# Editing a nanobody against a Halomonas Lrp/AsnC domain

The surface covered by this nanobody comprised β-strand, helix and loop residues of an Lrp/AsnC ligand binding domain-containing protein from an unclassified Halomonas. It presented a mixture of aromatic, aliphatic and polar side chains.

Target sequence: MITIFVEVRADKTHAADLEALKARFSGPEIQQCYYVTGEADFMLVLLVPSMRRFQAICDALFHENPNVKWFRTLVALDRVKTSQEALPA

Starting nanobody: QVQLVESGGGLVQAGGSLRLSCAASGRTFELFLVGWFRQAQGKEREFVATIRLFSGTTYYTNSVKGRFTISRDDATNTVYLQMNSLKPEDTAIYYCAAGTYGPSSGLDRASFYDYWGQGTQVTVSS

Predicted complex (target, then binder):
């Protein structure tokens, strides 16, 4: 399994357009999705079995989506730390 | 992290052909775009052609369309620029560039390319 971080920049940023994008980011390989500050609009964390499967996801979610201006990928080379401690209630 | 090495530049007569190569090494699985830019003496760098590595979709600037063909050899991580019907105005340093971005448009923007080669000179004599 490969962890891949994907930054996504939307072209249209009205509330309805962003909600439509959020709804698309719901497939089983998408482990996390954040609406973020900075140059990108979304940060996705994907867990995929192969780069070939990641390509198929890119085609479906990003290349074929009229509201994705660009995406950028970072492939995790090592799982240095992946657990989070629970916050006090 | 990614190294790009151009080859295939040289001197050619107008109407001739030349094939440029860009060999990528290192963490090449990060790459979604590989393309070519060129810079003539005293001019700004300009976009020539690019290819989306996974879909194979190609894009060209208007002045080279129909004459230049960009392609990829999956087996060798090499991108080629076949330049046919060369003109003196094609004379420039040609740079290979690669990016980790998947843009929907504006593929001619240098900001989408994170890695750059050293350049190879192409000279077209009349």
């Amino acid at each position: 399994m490969i962890t891949i971080f994907v930054e996504v920049r939307a072209d249209k940023t009205h509330a309805a357009d962003l909600e439509a994008l959020k709804a698309r980011f719901s497939g089983p390989e998408i482990q996390q999705c954040y609406y973020v500050t900075g140059e990108a609009d979304f940060m996705l964390v994907l867990l995929v079995p192969s780069m070939r499967r990641f390509q198929a996801i890119c085609d479906a979610l990003f290349h074929e989506n009229p509201n994705v201006k660009w995406f950028r990928t970072l492939v995790a080379l090592d799982r240095v730390k992946t657990s989070q401690e629970a916050l006090p209630a | 992290q990614v190294q790009l090495v151009e080859s295939g530049g040289g001197l050619v007569q107008a109407g001739g052909s030349l094939r440029l190569s860009c060999a990528a090494s290192g963490r090449t699985f990060e790459l979604f775009l590989v393309g070519w830019f060129r810079q003539a003496q005293g001019k700004e760098r300009e976009f020539v052609a690019t290819i989306r590595l996974f879909s194979g979709t190609t894009y060209y600037t208007n002045s080279v369309k129909g004459r230049f063909t960009i392609s990829r050899d999956d087996a060798t991580n090499t991108v080629y620029l076949q330049m046919n019907s060369l003109k003196p105005e094609d004379t420039a340093i040609y740079y290979c560039a690669a990016g980790t971005y998947g843009p929907s448009s504006g593929l001619d923007r240098a900001s989408f390319y994170d890695y750059w080669g050293q350049g190879t000179q192409v000279t077209v004599s009349s």

All structures and binding effects were model predictions, and experiments might show otherwise. Residues are numbered sequentially along each chain, not by an antibody scheme. Each variant was made from, and compared with, the best design so far, called the incumbent.

## 1. F54N+G102S

The first variant changed binder Phe54 in CDR2 and Gly102 in CDR3, whose contacts were unknown because the starting design could not be placed reliably. The predicted binding call for the pair was a gain, and both edits were kept. Asn54 and Ser102 each hydrogen-bonded to target His63, while Ser102 also lay against target Phe71 and paired with its backbone. These bonds plausibly anchored the loops, although neither edit could be credited alone.

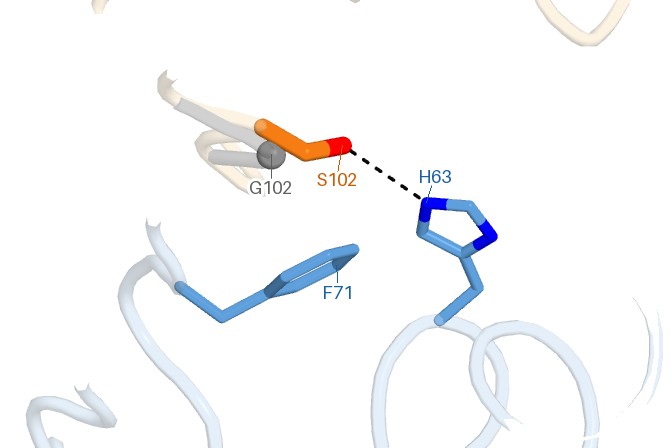
G102S beside target His63 and Phe71, with the old residue gray, the new one orange and the target's residues blue. These views use one predicted model apiece and draw its polar contacts as dashes; the discussion ignores those that don't recur across predictions.

## 2. F32Y+Y101A

Binder Phe32 in CDR1 rested against target Phe71 and Thr73, and binder Tyr101 in CDR3 against target Trp70 and Arg72. F32Y+Y101A seemed to diminish predicted affinity greatly. No reliable complex emerged. Removing the Tyr101 ring was the more drastic change, but this variant could not separate the two effects.

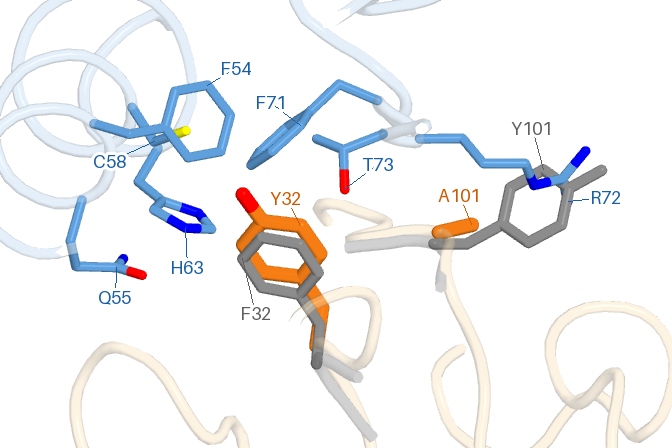
F32Y+Y101A with target residues including Phe71, Arg72 and Thr73.

## 3. D114I

Binder Asp114 in CDR3 formed a salt bridge with target Arg72. Adding D114I was expected to make binding much weaker. The nanobody no longer had a dependable placement, probably because isoleucine offered no charge to pair with the arginine.

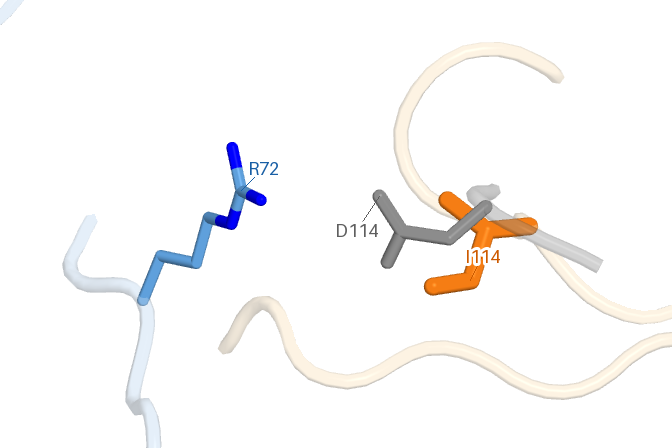
D114I beside target Arg72.

## 4. N54I

This edit replaced binder Asn54, a hydrogen-bond partner of target His63. Versus the incumbent, the N54I variant was predicted to be the weaker binder. Its position on the target became uncertain. Isoleucine is similar in size to asparagine, which suggested that polarity mattered here.

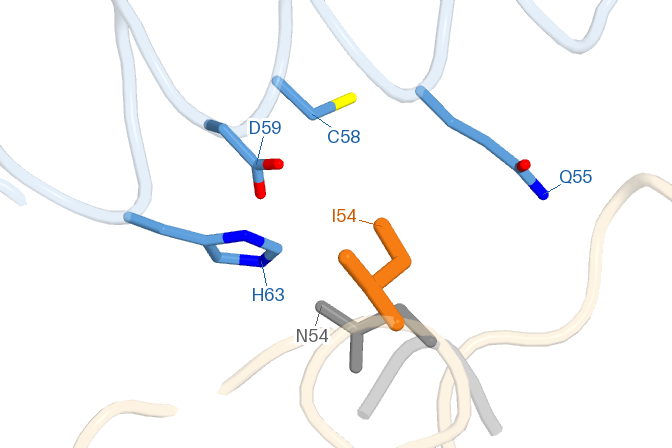
N54I near target Gln55, Cys58, Asp59 and His63.

## 5. F32L+S102I

Aliphatic residues replaced binder Phe32, which touched target Phe71 and Thr73, and binder Ser102, which bonded to target His63 and the Phe71 backbone. The computed binding call was a large loss. No trustworthy arrangement was found. The missing ring at 32, β-branching at 102, or both could have been responsible.

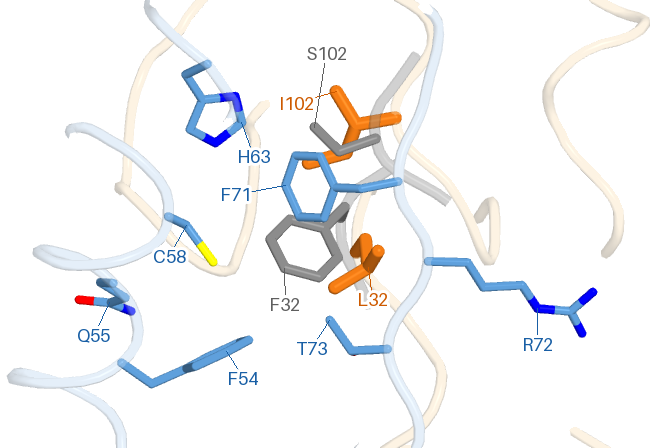
F32L+S102I with target residues including His63, Phe71 and Thr73.

## 6. S104R

Binder Ser104 in CDR3 hydrogen-bonded to the backbone of target Lys69 through both its backbone and its hydroxyl. S104R seemed to enhance modelled affinity and was carried forward. Arg104 kept the backbone pairing, lay against target Pro66, and bonded to the target backbone at Phe62, His63, Asn65 and Val68. Carbonyl oxygens are often exposed where a helix ends in a loop, and arginine's long reach and positively charged donor group probably suited such a site.

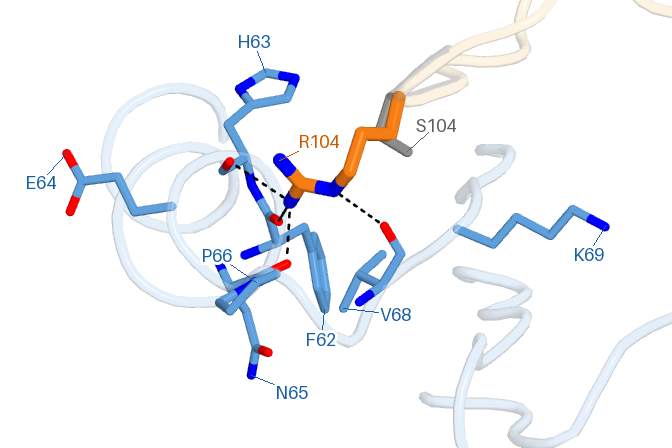
S104R beside target Phe62, His63, Asn65, Pro66, Val68 and Lys69.

## 7. R104V

Valine replaced binder Arg104, which reached the target backbone around Pro66. Adding R104V was predicted to weaken binding sharply. The variant had no convincing bound position, presumably because a short hydrocarbon side chain could neither reach those carbonyls nor bond to them.

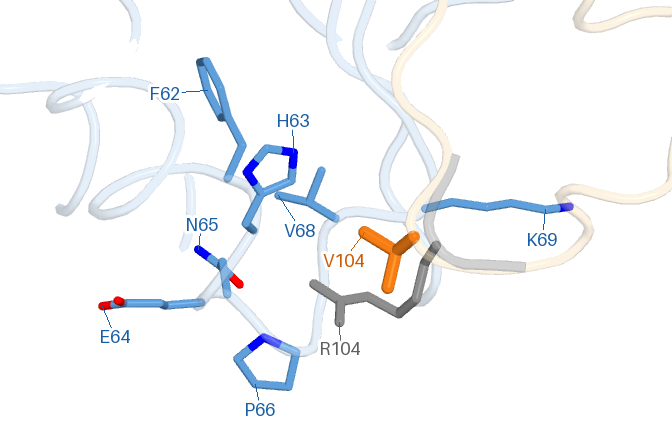
R104V with target Phe62, His63, Asn65, Pro66, Val68 and Lys69.

## 8. Y101R

This edit changed binder Tyr101, whose ring lay against target Trp70 and Arg72. Versus the incumbent, Y101R was modelled as the weaker binder. Arg101 kept both contacts and gained a salt bridge to target Glu39, but brought positive charge close to Arg72. Binder Arg27, Phe29 and Phe32 also lost their respective contacts with target Leu77, Val75 and Phe71. Repulsion and looser CDR1 packing apparently outweighed the new bridge.

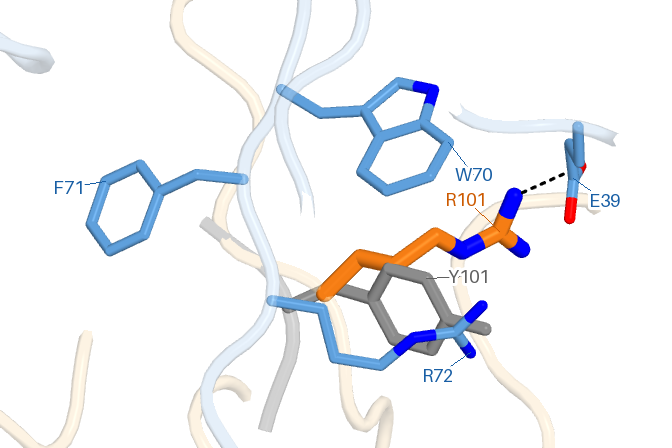
Y101R among target Glu39, Trp70, Phe71 and Arg72.

## 9. S102W

Binder Ser102 hydrogen-bonded to target His63 and met target Phe71 through packing and backbone pairing. The predicted binding call for S102W was a gain, so it joined F54N and S104R in the incumbent. Trp102 preserved the backbone bond and packed against both His63 and Phe71. Its broad aromatic face probably more than repaid the lost hydroxyl bond.

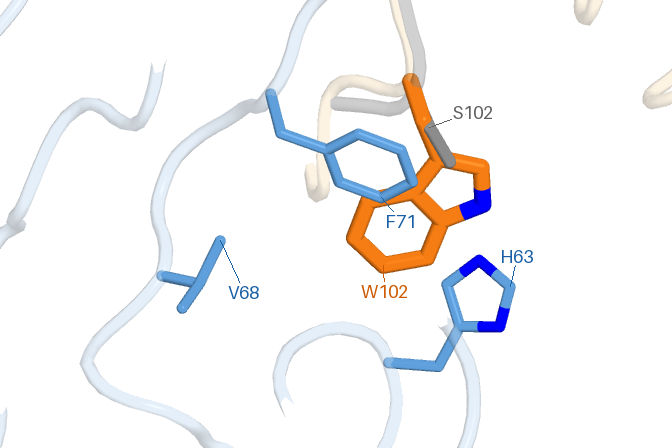
S102W beside target His63, Val68 and Phe71.

## 10. N54M

By this stage binder Asn54 only grazed target Gln55 and His63. N54M seemed to diminish computed affinity. Met54 settled against target Gln55, while binder Trp102 and Arg104 gained packing with target Asp59 and Phe62, respectively. However, both lost their interactions with target His63, and binder Phe32 parted from target Phe71. Accommodating methionine may have shifted more valuable contacts out of place.

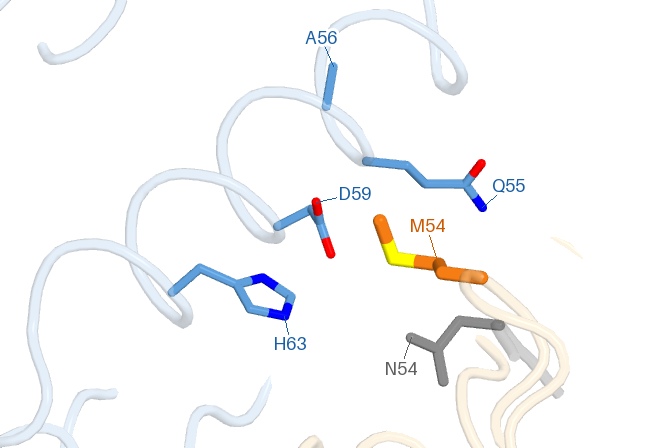
N54M near target Gln55, Ala56, Asp59 and His63.

## 11. F32Y

This edit put a hydroxyl on binder Phe32, which rested against target Phe71 and Thr73. Adding F32Y was expected to leave binding about the same, and the incumbent was retained. Tyr32 made the same contacts, suggesting that the shared ring did the work. This pointed to Y101A as the likelier problem in variant 2, although the background had since changed.

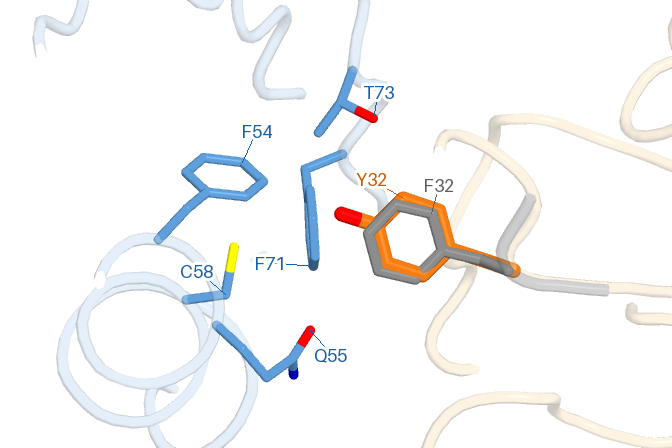
F32Y with target Phe54, Gln55, Cys58, Phe71 and Thr73.

## 12. R104V

Valine again replaced binder Arg104, still bonded to the target backbone around Pro66, this time with binder Trp102 present. Versus the incumbent, the variant was predicted to be a far weaker binder. It could not be docked with confidence, so the tryptophan apparently could not compensate for the missing arginine.

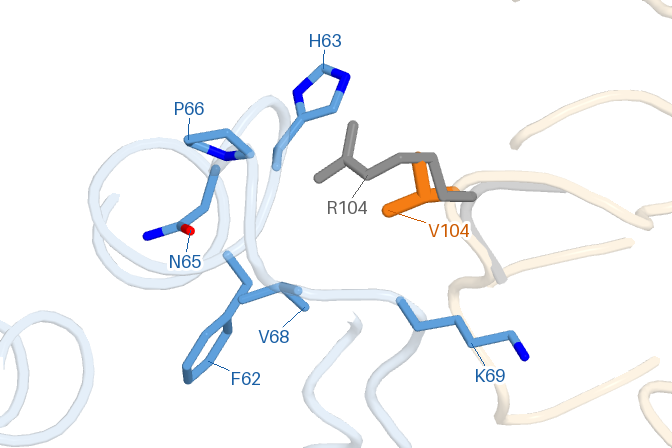
R104V near target Phe62, His63, Asn65, Pro66, Val68 and Lys69.

## 13. F32Y+R104V

These edits altered binder Phe32, against target Phe71 and Thr73, and binder Arg104, at the end of the target helix. The modelled binding call was a large loss. Tyr32 kept its packing and added a hydrogen bond to Thr73. Val104 touched target Lys69 and retained backbone pairing with it, but arginine's other bonds vanished, as did the backbone bond between binder Thr100 and target Thr73. Given the two preceding variants, R104V was the likely cause.

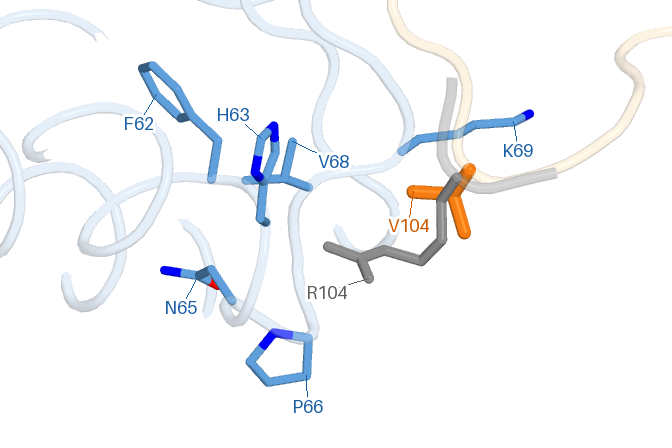
The R104V edit of this pair, with target residues including His63, Pro66 and Lys69.

## 14. R104F

An aromatic ring replaced binder Arg104, which lay on target Pro66 and bonded to the surrounding backbone. R104F seemed to reduce predicted affinity severely. No dependable complex resulted. Phenylalanine supplied bulk without side-chain donors, supporting the inference that this site rewarded hydrogen bonding.

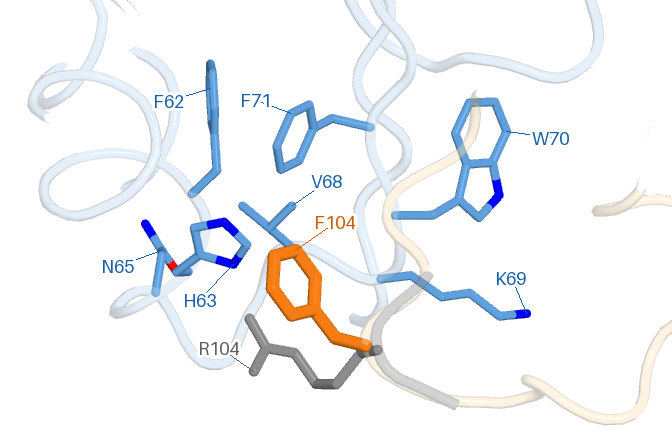
R104F with target residues including Phe62, His63, Asn65, Val68 and Lys69.

## 15. Y101N

A small amide replaced the ring of binder Tyr101, which contacted target Trp70 and Arg72. Adding Y101N was expected to make binding much weaker. Asn101 touched Arg72 but not Trp70, and Arg72 lost its hydrogen bond to binder Thr100 and its salt bridge to binder Asp114. Binder Asn54 gained contact with target His63, and binder Arg109 no longer crowded the like-charged target Lys69, evidently too little to compensate. The tyrosine probably both covered Trp70 and held Arg72 toward its partners.

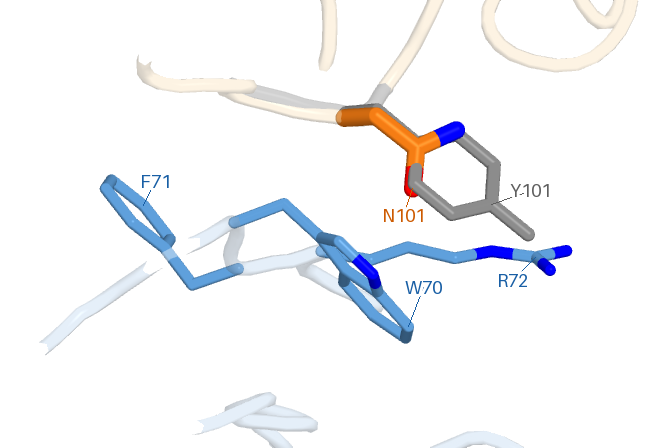
Y101N beside target Trp70, Phe71 and Arg72.

## 16. Y101R+R104V

This variant changed binder Tyr101, against target Trp70 and Arg72, together with binder Arg104, bonded to the target backbone around Pro66. Versus the incumbent, it was computed to be a much weaker binder. Its placement was unresolved. Each edit had been unfavorable alone, and an arginine at 101 apparently could not stand in for one at 104.

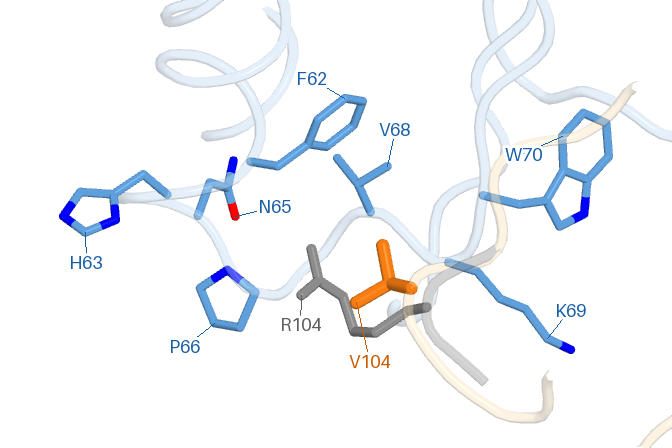
The R104V edit of this pair, with target residues including Phe62, Pro66, Lys69 and Trp70.

## 17. D114W

Tryptophan replaced binder Asp114, the salt-bridge partner of target Arg72. The predicted binding call was a large loss. Trp114 made no consistent contact with the target. Together with D114I, this suggested that hydrophobic bulk could not substitute for the negative charge.

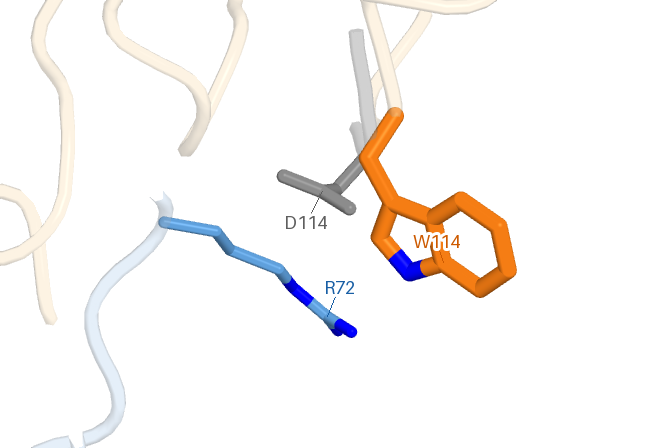
D114W near target Arg72.

## What the predictions favored

The best design was variant 9, carrying F54N+S104R and the tryptophan that ultimately replaced Gly102. It was predicted to bind far better than the start, with moderate confidence in its modelled interface.

Final nanobody: QVQLVESGGGLVQAGGSLRLSCAASGRTFELFLVGWFRQAQGKEREFVATIRLNSGTTYYTNSVKGRFTISRDDATNTVYLQMNSLKPEDTAIYYCAAGTYWPRSGLDRASFYDYWGQGTQVTVSS

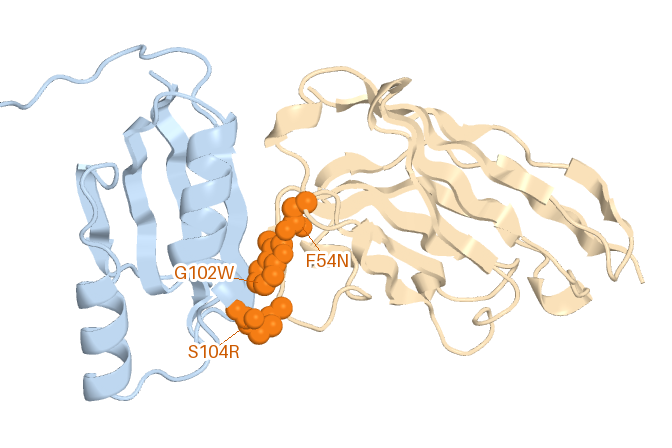
The whole final complex, with the target pale blue, the binder pale orange and the side chains that differ from the start as orange spheres.

CDR3 carried most of the interface, pairing its backbone at 100, 102 and 104 with target Thr73, Phe71 and Lys69. On that frame the predictions favored arginine at 104 to bond with the target's helix end and loop, and tryptophan at 102 to cover target His63 and Phe71. They also favored tyrosine at 101 against target Trp70 and Arg72, and aspartate at 114 to pair with that arginine.

Around this core, either phenylalanine or tyrosine served at binder position 32, and small, polar asparagine was preferred at 54. Binder Arg27, Phe29 and Phe112 added packing but were never edited. The changes to avoid, by these predictions, were hydrophobic residues at 54, 104 or 114, and small or positively charged residues at 101.